# A nanobody on the loops of a TIM barrel protein

The surface the binder covered was mostly loops, with short stretches of helix and strand at its edges. It mixed acidic and basic side chains with proline, tyrosine and other packing surfaces. It belongs to a xylose isomerase-like TIM barrel domain-containing protein from a Planctomycetaceae bacterium. The binder was a nanobody, which reached the target through its three variable loops, CDR1, CDR2 and CDR3. Everything here, structures and outcomes alike, was computed; no assay was run.

Target sequence: MRIMVVMPTAATLPLIERKVAEYDIAVAVHNHGPGDKHFPTPGSAYDKIKNLDPRVGLCVDVGHTVRYGDDPYAAIEACADRVYDFHLKDVTSATAKGTTTILGRGVIDMPRLFRTLRKINYPGVLAFEYESEANDPLASVAESAGYARGILAGLDA

Starting binder sequence: QVQLVESGGGLVQAGDSLRLACAASGITSRILAMGWFRQAPGKEREYIARIQWVIGGTYYADSVKGRYTISRDNAKNTAYLQMNSLKPEDTANYYCAAALTSGKYEEPEDYDYWGQGTQVTVSS

Predicted complex (target, then binder):
Amino acid sequence: MRIMVVMPTAATLPLIERKVAEYDIAVAVHNHGPGDKHFPTPGSAYDKIKNLDPRVGLCVDVGHTVRYGDDPYAAIEACADRVYDFHLKDVTSATAKGTTTILGRGVIDMPRLFRTLRKINYPGVLAFEYESEANDPLASVAESAGYARGILAGLDA
Amino acid sequence: QVQLVESGGGLVQAGDSLRLACAASGITSRILAMGWFRQAPGKEREYIARIQWVIGGTYYADSVKGRYTISRDNAKNTAYLQMNSLKPEDTANYYCAAALTSGKYEEPEDYDYWGQGTQVTVSS
Repeated sequence: MRIMVVMPTAATLPLIERKVAEYDIAVAVHNHGPGDKHFPTPGSAYDKIKNLDPRVGLCVDVGHTVRYGDDPYAAIEACADRVYDFHLKDVTSATAKGTTTILGRGVIDMPRLFRTLRKINYPGVLAFEYESEANDPLASVAESAGYARGILAGLDA
Repeated sequence: QVQLVESGGGLVQAGDSLRLACAASGITSRILAMGWFRQAPGKEREYIARIQWVIGGTYYADSVKGRYTISRDNAKNTAYLQMNSLKPEDTANYYCAAALTSGKYEEPEDYDYWGQGTQVTVSS
């Protein structure tokens, strides 16, 4: 089943629920952090969608969660039955002023995050979110991918 | 309204494999998870495995991890339990269950619909 990442409001969730049923697709509600009045955290979205059609779930943005001041590890575990996707990024600080950086260069405990994903047995794809003004975004994604592979290899050792 | 029918039980020898099926019918689009439980005579119902129905995540009780595999066939609305390296202590009535509400899916109370069970007997 294909999963589409969406950024709805609470008012548009009934329409989204109708669309997943009409088209037999899954959607993942993306949290956006401190500036988003609708779904700043995974828990805020979970509370609105946990009783909706099963094809409506969450895309957890770990960076935005940390920038909001929430515990991303606890949030993932609490929402585990509806976590359908991840936008994986690191951030320069655990505040609203934090910005996206290469995995491993920020403040997120990435080994702990990956252990949490294994604890919930997450089977999906991890998407890197890239927002940099860098001249070579492929190098940034490649470094992040290499870092992630290294952590996963270390957890298997 | 969901109906569940288990099949594939039987008598096998220790070390053998067996594949159970649970065919779901009715309003199956509302299923969040499908699970398997077992109950030996005089024992409580034991959680075995579950599959998250939307993204296919699989989970196992420690007692069967590495020996059992849960899977699904989307076209048939059917969950499967592949049981390998069977032991006499795996002898039980095996039940499938479907959850339509959010939960952790490791307790019988987490599931809304149940099958009638299929007997698996493993002889020495």

Residues are numbered along each chain as shown. In the starting model, the binder's CDR1 lay over the target's D53, P54 and R82. CDR2 reached Y84 and the stretch from I120 to P123, and CDR3 met K50 and D81. This was the first parent sequence. Each design was compared with the parent of the moment and replaced it only if predicted to be better.

## R30W, I55V, S102Q

With R30W, I55V and S102Q, the binder was predicted to hold the target far less firmly. In the parent sequence, R30 in CDR1 formed salt bridges with the target's E17 and D53. I55 in CDR2 packed against Y84 and P123, and S102 in CDR3 hydrogen-bonded to D81 and the backbone of K50. The model found no dependable placement for the edited binder, so its new contacts cannot be described. Three edits came together, and none can be singled out. The parent stayed.

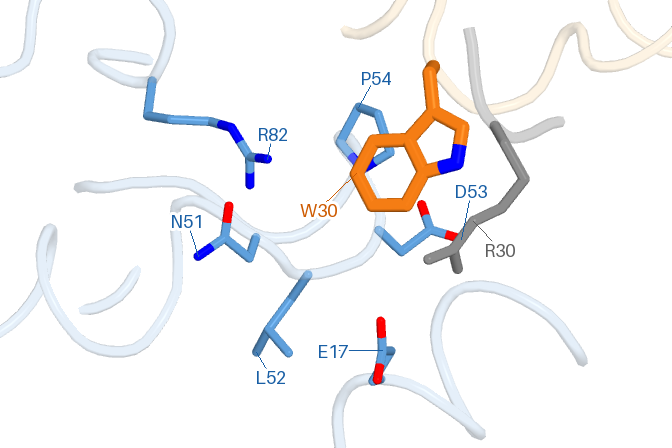
R30W on the binder near target residues E17, D53, P54 and R82, with the old side chain gray, the new one orange and the target blue. In every panel, a dashed line is a polar contact in that particular model; the discussion ignores those that don't recur across predictions.

## L32Y

The L32Y variant looked like a worse binder than the parent sequence in the predictions. L32, in CDR1, had packed against the target's P54 and R82; Y32 kept only P54. Elsewhere, T58 lost its backbone hydrogen bond to N121, and S102 lost its bond to the backbone of K50, while V54 gained packing on R55. Perhaps the larger tyrosine crowded this spot. The parent was kept.

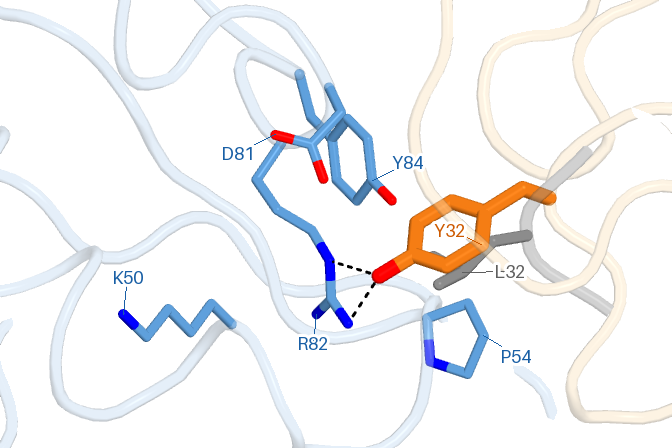
L32Y on the binder, with target residues K50, P54, D81, R82 and Y84.

## I55M, G103K, E107Y

Variant I55M, G103K, E107Y was annotated as affinity-preserving, again by prediction. M55 still packed on the target's Y84 and P123 and also reached I3 and Y122, which suits a long, nonpolar side chain. In CDR3, K103 touched D81 only slightly, as G103 had, and position 107 had no steady contact before or after. Q52 lost its hydrogen bond to Y84, while S102 gained a backbone-to-backbone bond with K50. With no predicted gain, the parent stayed in place.

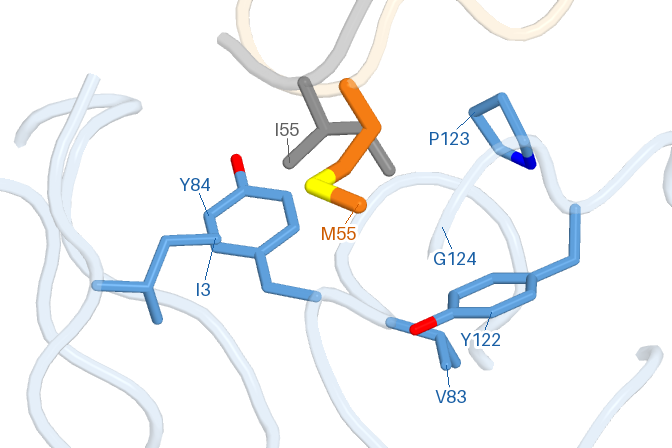
I55M on the binder, with target residues I3, Y84, Y122 and P123.

## I55Y

With I55Y, the binder was predicted to hold the target far less firmly. This edit stood alone at the CDR2 position where isoleucine packed on the target's Y84 and P123. No trustworthy placement came back, so the fate of those contacts is unknown. Tyrosine is bulkier than isoleucine and carries a polar hydroxyl, which may suit this nonpolar contact poorly. The parent sequence was unchanged.

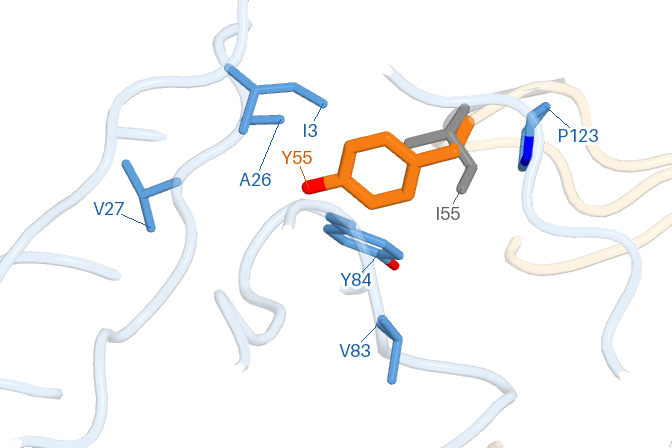
I55Y laid onto the earlier design's pose, with target residues I3, A26, Y84 and P123.

## S29E, S102G, Y105S

The S29E, S102G, Y105S variant looked like a worse binder than the parent sequence, as modelled. In CDR3, S102 had hydrogen-bonded to the target's D81 and the backbone of K50, while Y105 had bonded to and packed on D81. G102 only grazed D81, and S105 had no steady contact. In CDR1, E29 made slight contact with D53 and R55, much as S29 had, but without P54. The likeliest reason is the loss of polar side-chain contacts in CDR3, though the edits were not separated. The parent was retained.

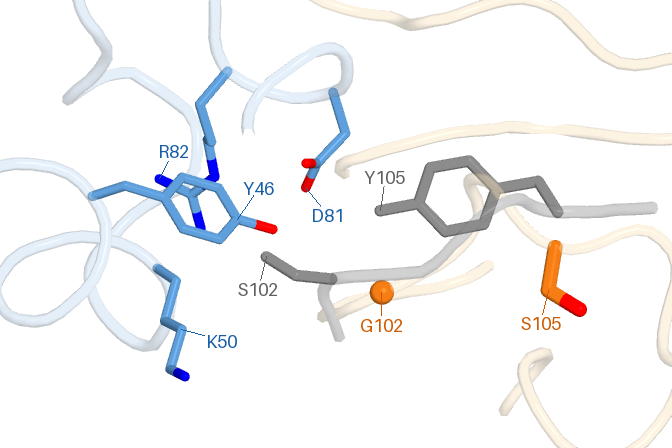
S102G and Y105S on the binder, with target residues Y46, K50, D81 and R82.

## S29T

Variant S29T was annotated as affinity-preserving in the predictions. S29 sat at the rim of CDR1, in light contact with the target's D53, P54 and R55, and T29 touched the same three just as lightly. Serine and threonine are both small and carry a hydroxyl, so a quiet result is unsurprising. The parent sequence was not replaced.

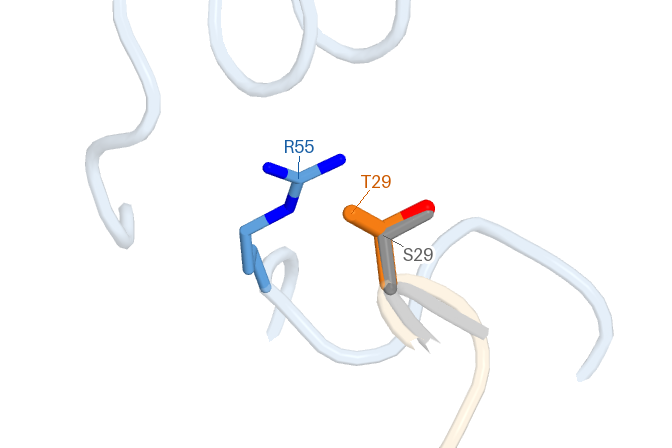
S29T on the binder beside target residue R55.

## L32S, T58V, Y59F

With L32S, T58V and Y59F, the binder was predicted to hold the target more firmly. S32 still packed on the target's P54 but no longer on R82. V58 kept the hydrogen bond to N121, which comes from the binder's backbone. F59 kept its packing on I120 and N121 but gave up the tyrosine's bond to the backbone of I120.

Elsewhere, V54 added packing on R55, K104 gained a hydrogen bond to the backbone of E77, and Q52 lost its bond to Y84. With gains and losses mixed, the contacts do not show which edit helped. All three edits were carried forward into a new parent sequence.

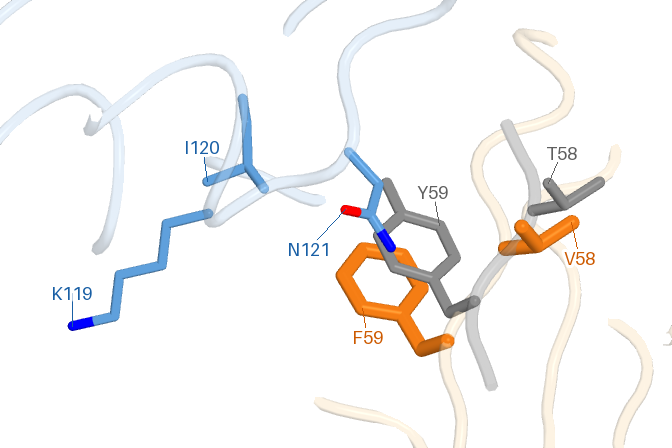
Y59F and T58V on the binder, with target residues K119, I120 and N121.

## V58T

The V58T variant looked like neither a better nor a worse binder than the new parent sequence, by prediction. It restored the starting residue at this CDR2 position while leaving S32 and F59 in place. The backbone hydrogen bond to the target's N121 was present with either side chain. Valine and threonine are similar in size, which fits the even result. V58 remained in the parent.

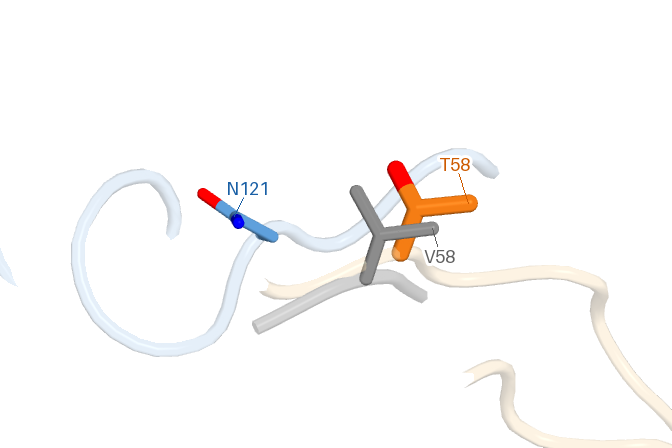
V58T on the binder beside target residue N121.

## G103L

Variant G103L was annotated as affinity-lowering, a computed verdict. In the parent sequence, the backbone of G103 hydrogen-bonded to the target's D81. L103 packed on K50 instead, and its neighbor S102 lost its hydrogen bonds to D81 and the backbone of K50, along with its packing on K50. T101 gained packing on N51. Leucine's nonpolar side chain probably offered little to replace the lost polar contacts. The parent stood.

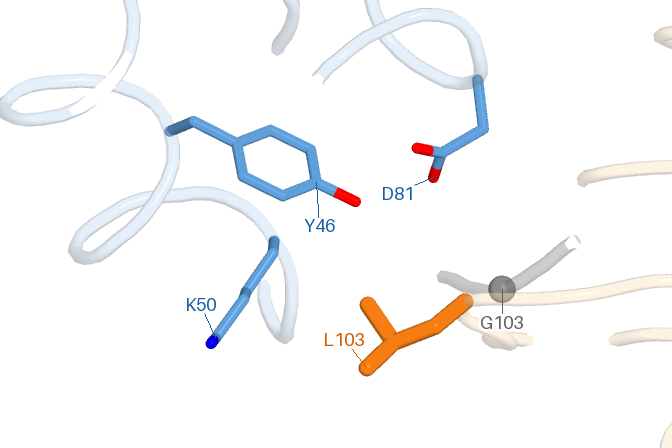
G103L on the binder, with target residues Y46, K50 and D81.

## Y105L

With Y105L, the binder was predicted to hold the target less firmly. In this parent, Y105 made only slight contact with the target's D81, and L105 had no steady contact at all. Q52 regained its hydrogen bond to Y84 and packed there, and V58 packed on N121. Against that, F59 lost its packing on N121, and K104 lost its bond to the backbone of E77. Leucine cannot offer a hydroxyl near the acidic D81, which may be part of the cause. The parent kept Y105.

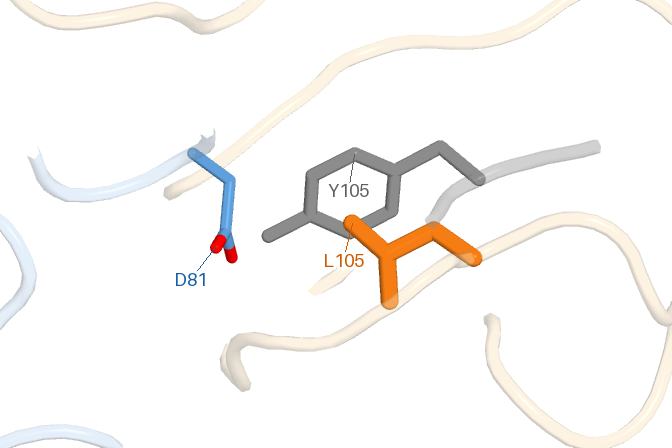
Y105L on the binder beside target residue D81.

## R30Y

The R30Y variant looked like a better binder than the parent sequence in the predictions. R30 had formed salt bridges with the target's E17 and D53 and packed on D53. Y30 gave those up and packed on M1, P54 and R55. The inference is that an aromatic ring made better use of this surface than the charge did. This was a single edit, so the predicted gain belongs to it. R30Y joined L32S, T58V and Y59F in the parent sequence.

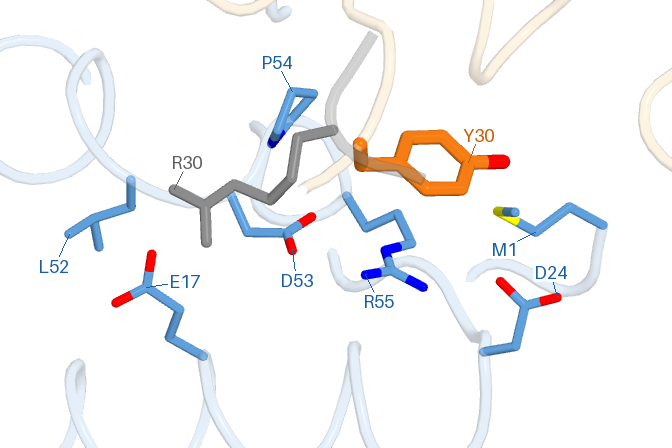
R30Y on the binder, with target residues M1, E17, D53, P54 and R55.

## V54F, L100G, Y105L

Variant V54F, L100G, Y105L was annotated as strongly affinity-lowering, again by computation. V54, in CDR2, had packed on the target's P54, R55 and Y84. L100 and Y105, both in CDR3, had only brushed P54 and D81. The model could not place this variant with any assurance. Y105L had already looked unfavorable alone, but this design could not divide the blame. The parent carried on.

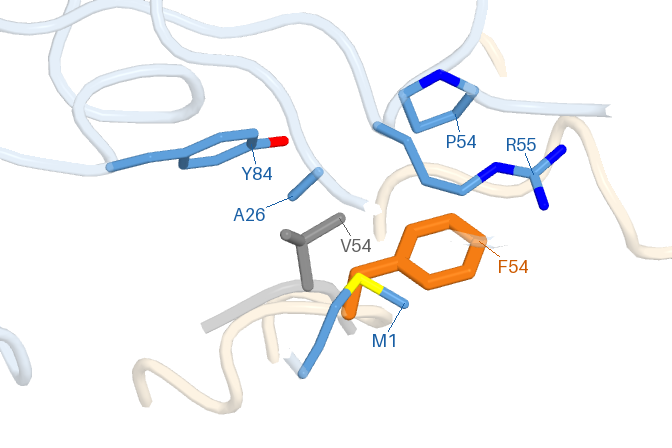
V54F on the binder, with target residues M1, A26, P54, R55 and Y84.

## G103Y

With G103Y, the binder was predicted to hold the target far less firmly. The parent's G103 gave a backbone hydrogen bond to the target's D81. For Y103 no reliable pose emerged, so whether that bond survived is unknown. A bulky aromatic ring may simply fit poorly where glycine has no side chain. G103 stayed in the parent sequence.

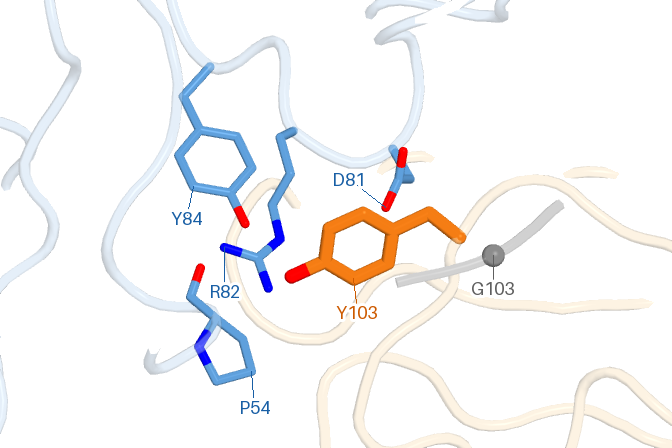
G103Y laid onto the earlier design's pose, with target residues P54, D81, R82 and Y84.

## V54F

The V54F variant looked like a far worse binder than the parent sequence, as predicted. Here the edit was alone, and once more the binder could not be placed with confidence. V54 had packed on the target's P54, R55 and Y84. Phenylalanine is also nonpolar but much larger, so crowding is a reasonable guess. The edit was enough by itself to spoil the prediction, whatever L100G and Y105L had added earlier. V54 was kept.

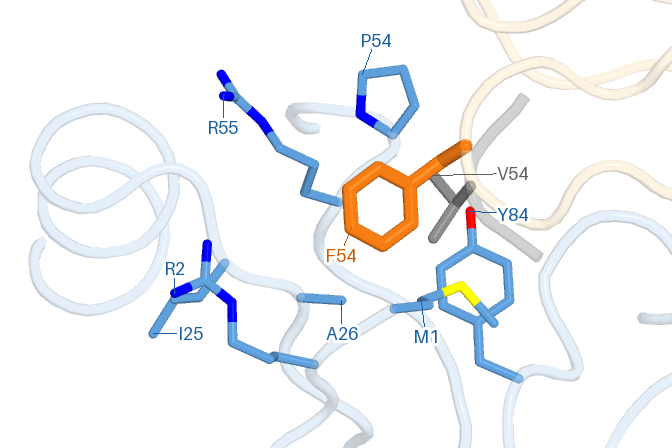
V54F on the binder, with target residues M1, A26, P54, R55 and Y84.

## Y30T, S32H, G57S

Variant Y30T, S32H, G57S was annotated as strongly affinity-lowering in the predictions. T30 still packed on the target's P54 and R55 and gained a hydrogen bond to R55, but it lost M1. H32 packed on P54 as S32 had, and S57 touched N121 and P123 as lightly as G57. G103 lost its backbone bond to D81. These modest changes do not account for so large a predicted drop, and the edits were not tested apart. The parent sequence remained.

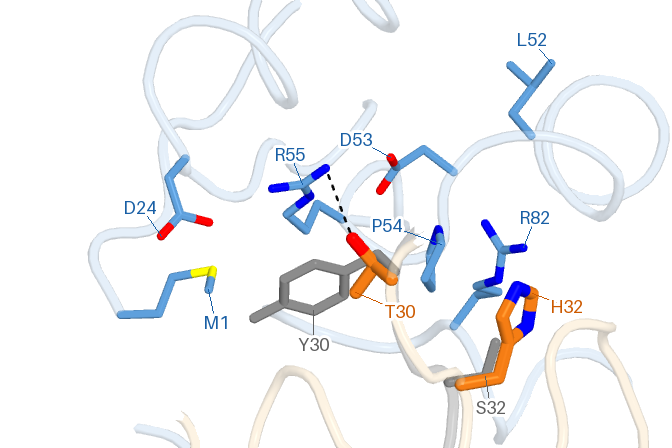
Y30T and S32H on the binder, with target residues M1, D53, P54, R55 and R82.

## The final sequence

The best design overall carried R30Y, L32S, T58V and Y59F. It was predicted to be far better than the starting binder, with moderate confidence in its modelled interface.

Final binder sequence: QVQLVESGGGLVQAGDSLRLACAASGITSYISAMGWFRQAPGKEREYIARIQWVIGGVFYADSVKGRYTISRDNAKNTAYLQMNSLKPEDTANYYCAAALTSGKYEEPEDYDYWGQGTQVTVSS

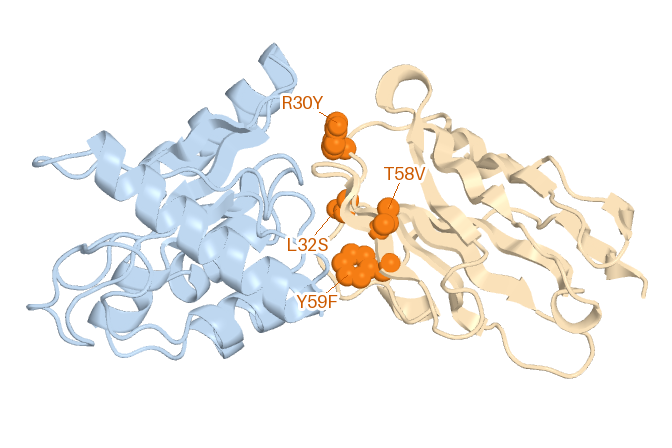
The whole final complex, with the target pale blue, the binder pale orange and the side chains that differ from the start shown as orange spheres.

## What this target wants from a binder

In CDR1, the predictions favored an aromatic tyrosine at position 30, against the target's M1, P54 and R55. Tryptophan and threonine appeared there only in mixed designs that fared badly, so neither was judged alone. At position 32, small serine belonged to a favored trio, while tyrosine alone looked unfavorable.

In CDR2, the center wanted nonpolar side chains of the right size. V54 sat against P54, R55 and Y84, and phenylalanine there was strongly disfavored. I55 served Y84 and P123; methionine was tolerated within a trio, but tyrosine was not tolerated. Position 58 accepted valine or threonine, since the backbone made the bond to N121. F59 packed on I120 and N121, though its own share of the gain was never isolated.

In CDR3, the predictions favored small, polar contacts around K50 and D81. S102 was best left alone, although its replacements were tried only alongside other edits. G103 should not become leucine or tyrosine; lysine passed only in a neutral trio, in the starting background. Y105 was worth keeping over leucine, even with its slight contact. K104, never edited, reached the backbone of E77 in the final model.

The broad advice, as far as predictions go, is to place an aromatic ring by M1 and P54, keep the CDR2 center nonpolar without overfilling it, and avoid bulky nonpolar or aromatic side chains beside D81.